# Mutating a minibinder against an Hsp20 family protein

The binder covered a surface where a helix of the target lay beside several strands, presenting aromatic and aliphatic side chains bordered by charged ones. The target was an Hsp20/alpha crystallin family protein from a Nitrospirota bacterium.

Target sequence: MKARKGIGKDLSSFHERGNRLFEDVLSHSGLVCNEAVSWYPRVDVYEMEEGFVVKAELPGITDRDLEIKVEDNILVLKGYRMLYSEATKRTGLYHRLECSCGFFQRSFLLPDTVDKERIKATIKDGVLTLVLPKKEVRVTQISIE

Starting binder: GPPPGTPAYRRLMLQRRLRRSIAEYRRLSRRIRASGDRELIRDLEDDRFIVRAVIRVIRMILAAQ

In silico complex, binder last:
């Protein structure tokens, strides 16, 4: 909220700042990224009795390119995808470049019932799965003396 | 120096950018350690993540040449 409030014109979100810096680097390398296509990974969130599940479509992403954290009950997914490796390494020629690339960020407010210490993340076949278990109910019996 | 538009010039510009990016990463890390403002730390950590990604991409490009 604060960054967007202070300057009616500072629209520099995380992904915009990241993509601007990548564009500058790309201009010196001959590497091409389709600037007309922003990357906004699709995410499903669903709730089950024992917890929540978040599934994010992140094809081509490894754990090195992804950061997942929880702060103040906000789950934040951020990362980047760059289509540099195979074509550029082999001196290839692009005939069509339509895949989204660049930096992204998605944020989700978590209920207080989520046990942040037991969140588990896996990435398989280009899908990130987060399992967010609910807190266990703990009962302390208080003796009356 | 190498004429603009040549592969040698592009490599030189990337090497300069790499050095500046590493310095920026270190500066951001120092600011994060010195700050007690959680909102500022969050913004600085975002910028550091971006700079780390830039460093990795530049290194990959330079290694491929």
């Amino acid at each position: 909220m604060k960054a967007r409030k202070g300057i009616g014109k500072d629209l520099s979100s995380f992904h915009e700042r990241g993509n601007r810096l990548f564009e500058d680097v790309l201009s010196h390398s001959g590497l091409v990224c389709n600037e007309a296509v922003s990357w906004y990974p699709r995410v499903d969130v669903y709730e089950m009795e024992e917890g929540f599940v978040v599934k994010a479509e992140l094809p081509g992403i490894t754990d090195r390119d992804l950061e997942i954290k929880v702060e103040d009950n906000i789950l934040v997914l951020k990362g980047y995808r760059m289509l540099y490796s195979e074509a550029t390494k082999r001196t290839g020629l692009y005939h069509r470049l339509e895949c989204s690339c660049g930096f992204f960020q998605r944020s989700f407010l978590l209920p207080d019932t989520v046990d942040k210490e037991r969140i588990k993340a896996t990435i398989k076949d280009g899908v990130l799965t987060l399992v967010l278990p609910k807190k266990e109910v703990r009962v302390t019996q208080i003796s009356i003396e | 120096g190498p004429p603009p538009g040549t592969p040698a010039y592009r490599r030189l510009m990337l090497q300069r950018r790499l050095r500046r990016s590493i310095a920026e990463y270190r500066r951001l890390s120092r600011r994060i350690r010195a700050s007690g403002d959680r909102e500022l730390i969050r913004d600085l950590e975002d910028d550091r993540f971006i700079v780390r990604a830039v460093i990795r991409v530049i290194r990959m490009i330079l290694a491929a040449q």

The 65-residue binder began with its second helix along the target's Phe14, Phe22, Tyr80 and Phe103, and its first near the target's Asp24 and His28. All structures and binding outcomes here were predicted in silico, not measured. Each mutant was made from, and compared with, the best binder so far, called the current lead.

## 1. Position 57

Leucine in place of Val57, in the binder's second helix, was predicted to benefit binding. Valine had touched only the target's Phe22, whereas leucine also reached Val25, Leu26 and Met82. Filling this hydrophobic patch probably outweighed the first helix's lost packing against the target's Asp24 and His28. This mutant became the current lead.

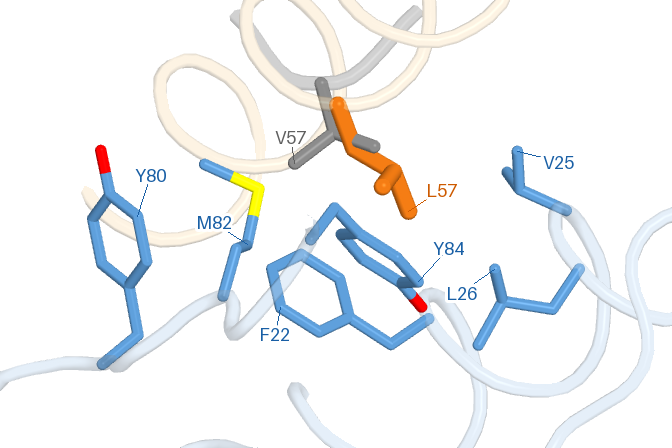
Leucine (orange) in place of Val57 (gray), with target residues including Phe22, Val25, Leu26 and Met82 in blue. Here and below, any dashes link polar atoms that lie close in one sampled model; the description keeps to bonds found in a majority of the models.

## 2. Positions 14, 57 and 58

The binder with arginine in place of Leu14, phenylalanine in place of Leu57 and threonine in place of Ile58 was predicted to fall far behind the lead. No reliable complex emerged. Phenylalanine may have crowded leucine's patch, and threonine brought polarity to a contact with the target's Val25, but neither was tested alone.

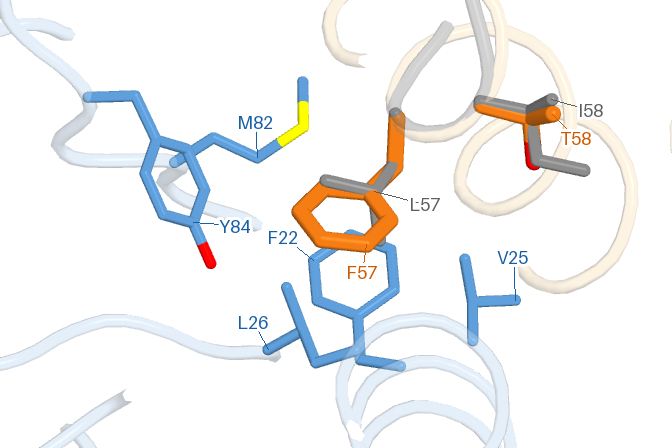
Phenylalanine 57 and threonine 58 overlaid on the earlier pose, near target Phe22, Val25 and Leu26.

## 3. Positions 42, 57 and 64

In the screen, serine in place of Arg42, alanine in place of Leu57 and serine in place of Ala64 were predicted to weaken binding greatly. The binder's placement became uncertain. Serine could not reproduce Arg42's salt bridges to the target's Glu71 and Asp72, and alanine presumably underfilled leucine's patch.

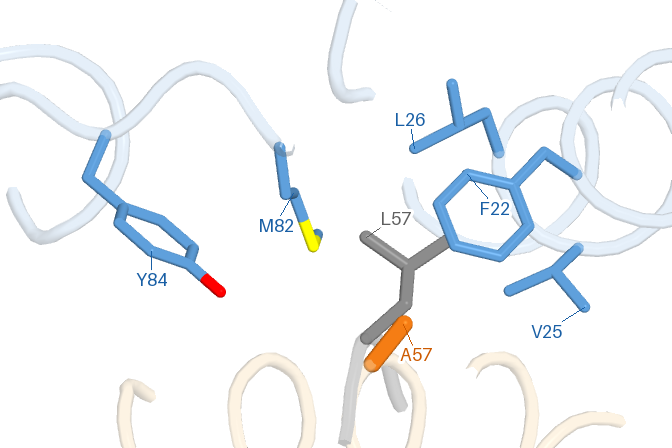
Alanine in place of Leu57, near target Phe22, Val25, Leu26 and Met82.

## 4. Position 50

With valine in place of Ile50, predicted affinity fell. Isoleucine had packed against the target's Phe14, Arg17, Gly18 and Phe103. Valine, one carbon smaller, no longer reached Arg17, suggesting that this site rewarded a fuller side chain. Binder Arg42 also lost its salt bridge to the target's Asp72.

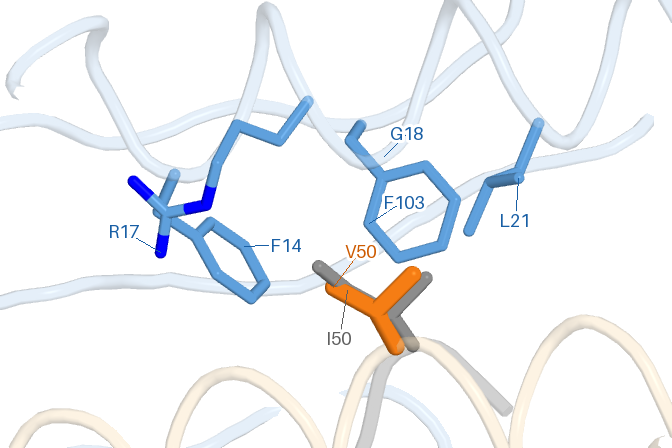
Valine in place of Ile50, near target Phe14, Arg17, Gly18 and Phe103.

## 5. Positions 49, 50 and 53

Applied together, arginine in place of Phe49, lysine in place of Ile50 and arginine in place of Ala53 were predicted to be highly detrimental. No dependable binding geometry was found. All three original residues had touched the target's Phe103, and burying positive charges among such aromatic rings was probably costly.

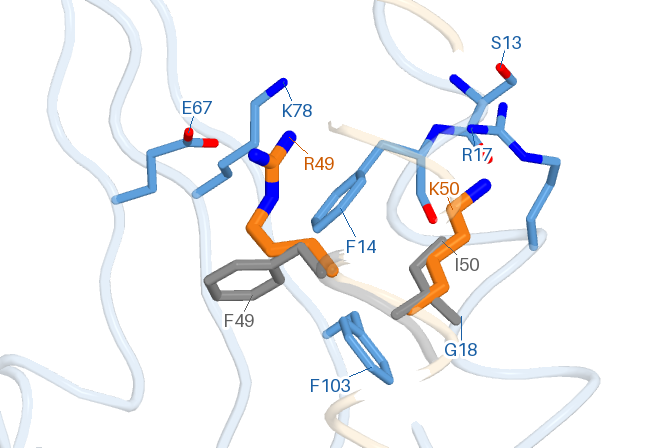
Arginine 49 and lysine 50 overlaid on the earlier pose, near target Phe14, Arg17 and Phe103.

## 6. Position 49

The binder with leucine in place of Phe49 was predicted to underperform the lead badly. This mutation alone left the complex uncertain. The ring had lain against the target's Phe14, Gly79, Tyr80 and Phe103, so hydrophobicity apparently did not suffice without its broad, flat shape.

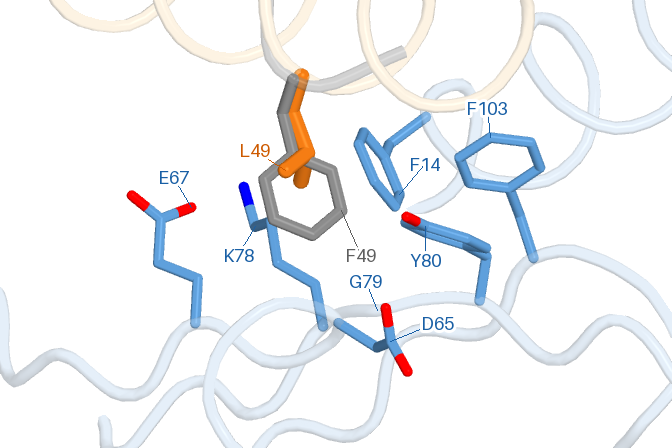
Leucine in place of Phe49, overlaid on the earlier pose near target Phe14, Gly79, Tyr80 and Phe103.

## 7. Positions 53 and 56

Glycine in place of Ala53 and glutamine in place of Arg56 were predicted to strengthen binding greatly. Alanine had pressed against the target's Phe22, Tyr80 and Phe103, which glycine only grazed, perhaps letting the helix settle better. Glutamine kept arginine's hydrogen bond to the target's Tyr80 and added packing against Met82. It gave up a salt bridge to Asp65 but removed a positive charge beside Arg64, both on the target. The two contributions could not be separated, and both mutations entered the current lead.

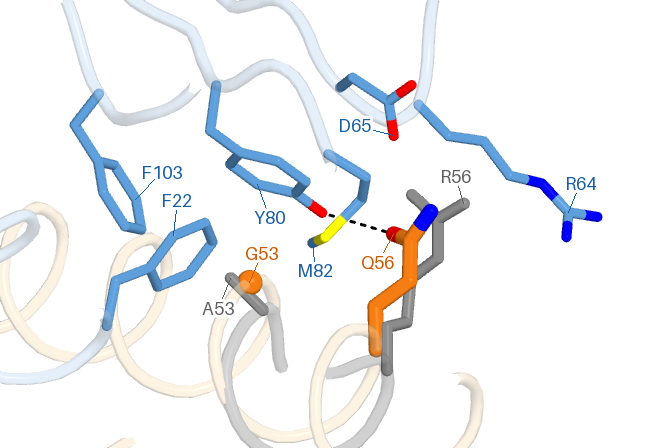
Glycine 53 and glutamine 56, near target Phe22, Arg64, Asp65, Tyr80 and Met82.

## 8. Position 52

With lysine in place of Arg52, predicted affinity held roughly steady. Both positive side chains donated a hydrogen bond to the backbone of the target's Arg64, which probably made them interchangeable. The lead kept arginine.

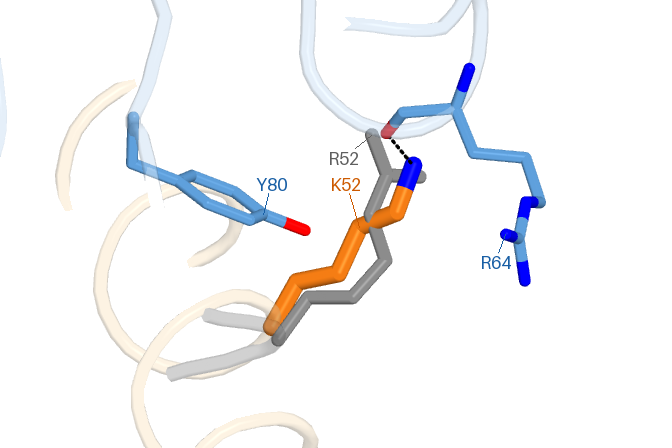
Lysine in place of Arg52, near target Arg64 and Tyr80.

## 9. Positions 47 and 50

Glutamate in place of Asp47 and glutamate in place of Ile50 were predicted to be very harmful to binding. The salt bridge to the target's Arg17 shifted from position 47 to 50, which also hydrogen-bonded to the target's His15. However, binder positions 46, 49 and 50 all lost the target's Phe14. The new polar contacts apparently could not repay that packing.

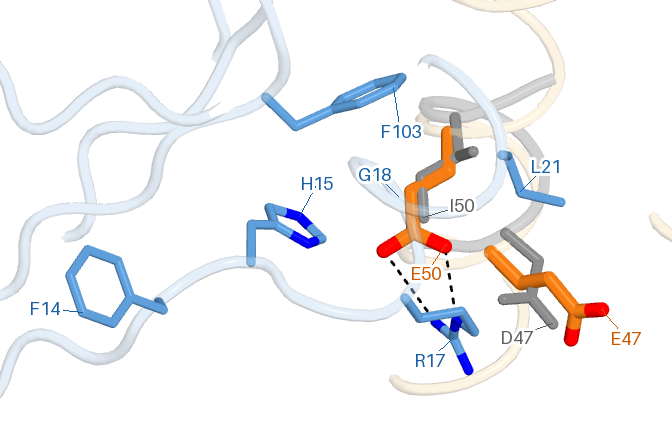
Glutamates 47 and 50, near target Phe14, His15, Arg17 and Phe103.

## 10. Positions 10, 45 and 64

The binder with leucine in place of Arg10, alanine in place of Glu45 and serine in place of Ala64 was predicted to trail the lead by far. Position 10 left the target's Ser29 and merely brushed His28, while position 45 lost its salt bridge to the target's Lys69. Serine still touched the target's Thr88, but binder Met60 and Ile61 no longer did. Any of these losses could have mattered.

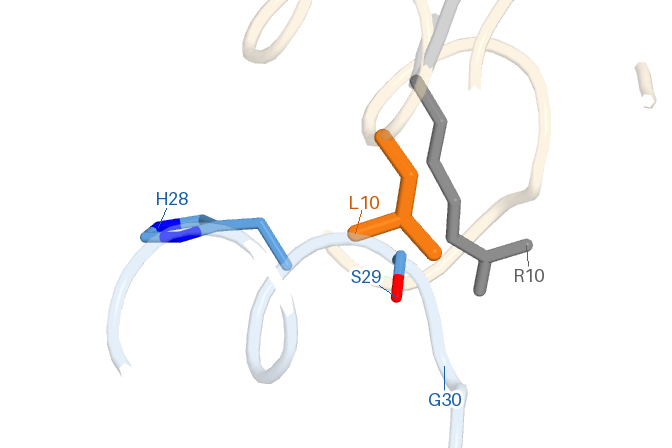
Leucine in place of Arg10, near target His28, Ser29 and Gly30.

## 11. Positions 14 and 43

In the screen, tyrosine in place of Leu14 and methionine in place of Asp43 were predicted to weaken binding sharply. The binder could not be placed reliably. Methionine removed the charge that had paired with the target's Lys9, and tyrosine may have been too bulky beside the target's Ser29.

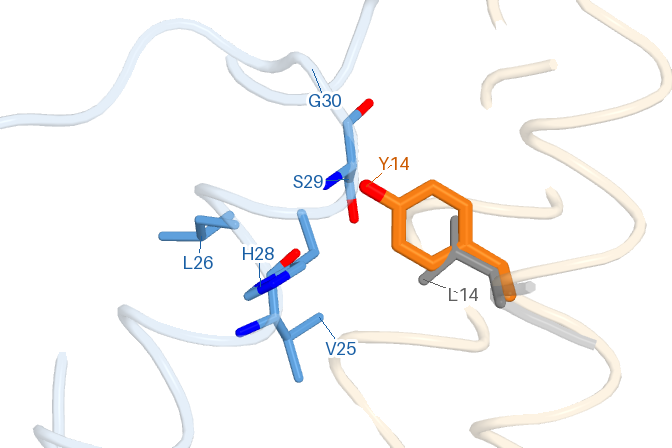
Tyrosine in place of Leu14, overlaid on the earlier pose near target Val25, His28 and Ser29.

## 12. Position 31

With threonine in place of Arg31, predicted affinity barely moved. Neither residue, in the binder's first helix, made lasting contact with the target. The lead stayed as it was.

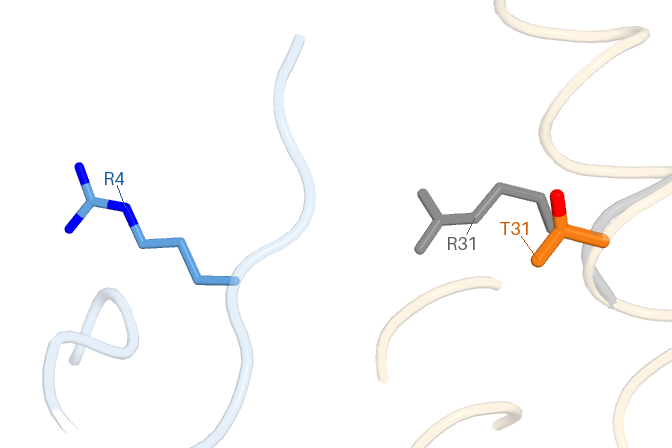
Threonine in place of Arg31, shown with target Arg4.

## 13. Position 53

Applied alone, valine in place of Gly53 was predicted to be severely detrimental. Valine packed against the target's Tyr80 and Phe103, but binder Phe49 lost the target's Leu66 and Glu67. The branched side chain probably acted as a wedge, gaining local contact at a neighbor's expense.

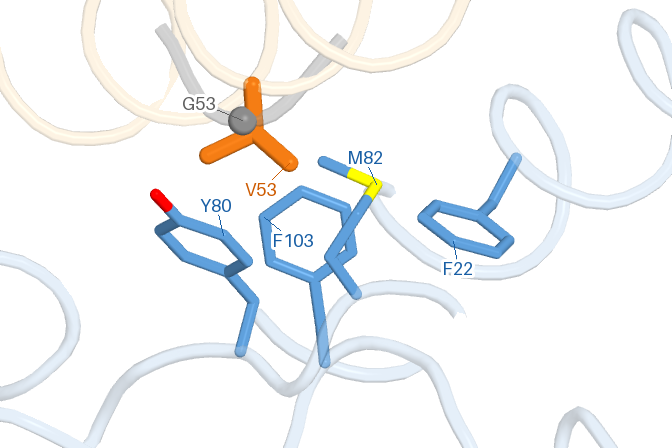
Valine in place of Gly53, near target Phe22, Tyr80, Met82 and Phe103.

## 14. Positions 54 and 57

The binder with glutamate in place of Val54 and tryptophan in place of Leu57 was predicted to do far worse than the lead. No trustworthy complex formed. Glutamate put a charge where valine had met the target's Leu21 and Phe22, and tryptophan may have overfilled leucine's patch.

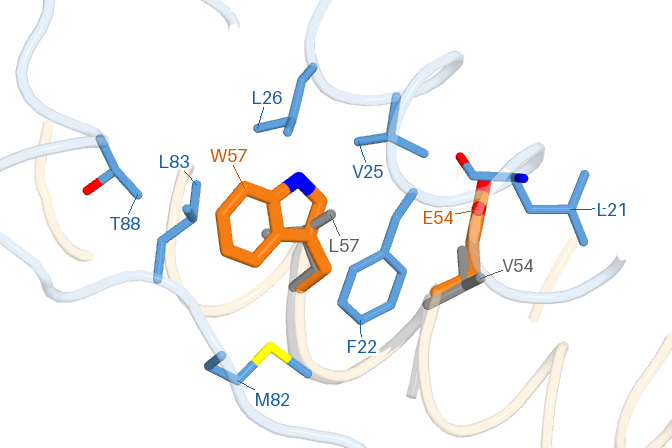
Glutamate 54 and tryptophan 57 overlaid on the earlier pose, near target Leu21, Phe22, Val25 and Met82.

## 15. Positions 31 and 53

Glutamine in place of Arg31 and serine in place of Gly53 were predicted to weaken binding greatly. Position 31 remained away from the target and had tolerated threonine, making serine the likelier cause. It pressed against the target's Phe22, Tyr80 and Phe103 and, as with valine, binder Phe49 lost the target's Leu66.

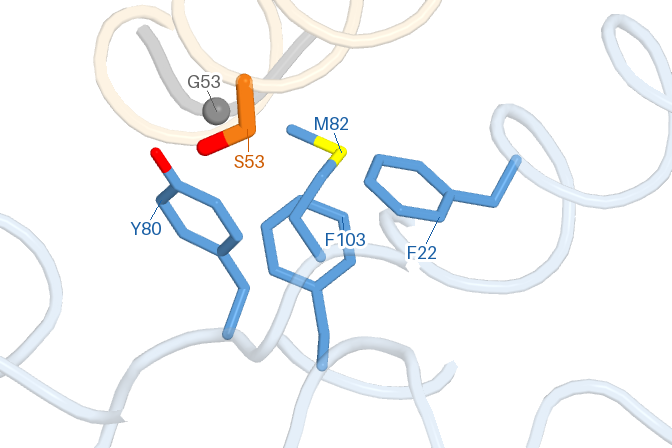
Serine in place of Gly53, near target Phe22, Tyr80, Met82 and Phe103.

## 16. Positions 42, 45 and 50

With glutamine in place of Arg42, aspartate in place of Glu45 and valine in place of Ile50, predicted affinity fell. Salt bridges to the target's Glu71 and Lys69 disappeared, and the shorter aspartate sat near the target's like-charged Glu67. Valine, already unfavorable alone in an earlier lead, lost the target's Phe14 and Arg17.

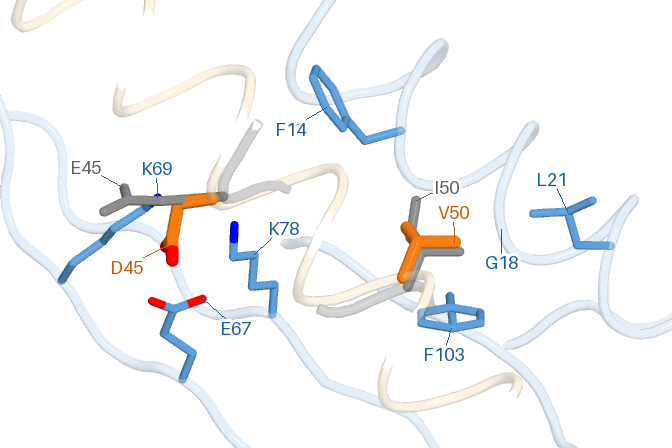
Aspartate 45 and valine 50, near target Phe14, Glu67, Lys69 and Phe103.

## 17. Positions 25, 54 and 65

Arginine in place of Tyr25, isoleucine in place of Val54 and asparagine in place of Gln65 were together predicted to benefit binding. Position 25 stayed clear of the target, and isoleucine offered more hydrophobic surface to the target's Leu21 and Phe22. Unlike glutamine, the terminal asparagine engaged a target loop, hydrogen-bonding to the backbone of Thr88 and Arg90. None was tested alone, and all three were kept.

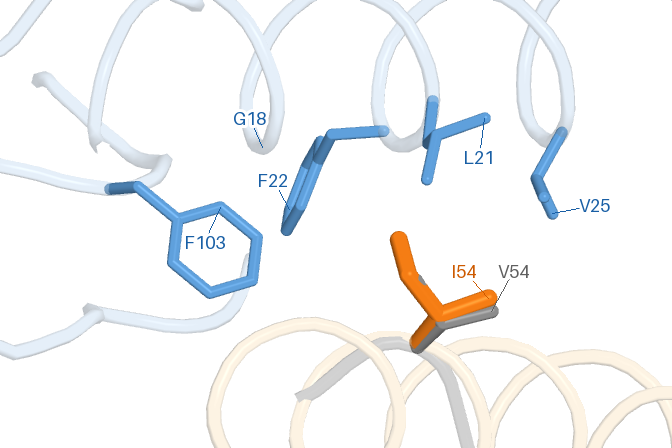
Isoleucine in place of Val54, near target Leu21, Phe22 and Val25.

## The resulting binder and its target

Mutant 17 was the best overall, carrying Arg25, Gly53, Ile54, Gln56, Leu57 and Asn65. It had a confidently modelled interface and was predicted to bind far better than the starting binder.

Final binder: GPPPGTPAYRRLMLQRRLRRSIAERRRLSRRIRASGDRELIRDLEDDRFIVRGIIQLIRMILAAN

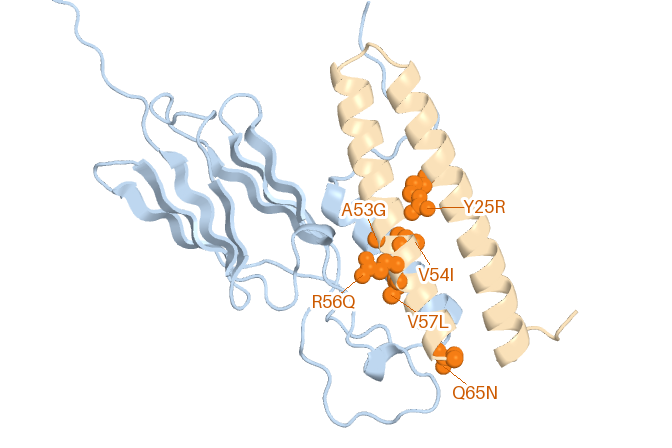
The final complex, with the target pale blue, the binder pale orange and changed side chains as orange spheres.

The predictions favored a closely fitted, hydrophobic face on the binder's second helix: an aromatic ring at 49 and isoleucine at 50 against the target's Phe14, a branched aliphatic residue at 54 against its Leu21 and Phe22, and leucine at 57 in its Phe22, Val25, Leu26 and Met82 patch. At 53, facing the target's aromatic rings, they favored glycine, which arrived together with a neutral, hydrogen-bonding glutamine at 56.

Around that core, with less certain individual contributions, the favored binder paired Arg42, Glu45 and Asp47 with the target's Glu71, Lys69 and Arg17, respectively, and used Asn65 to reach a loop backbone. Position 52 accepted either positive residue, and 31 tolerated threonine. The predictions argued against charges at 49, 50 or 54, added bulk at 53, smaller side chains at 49 or 50 and, on evidence from combined mutations only, alanine or aromatic rings at 57.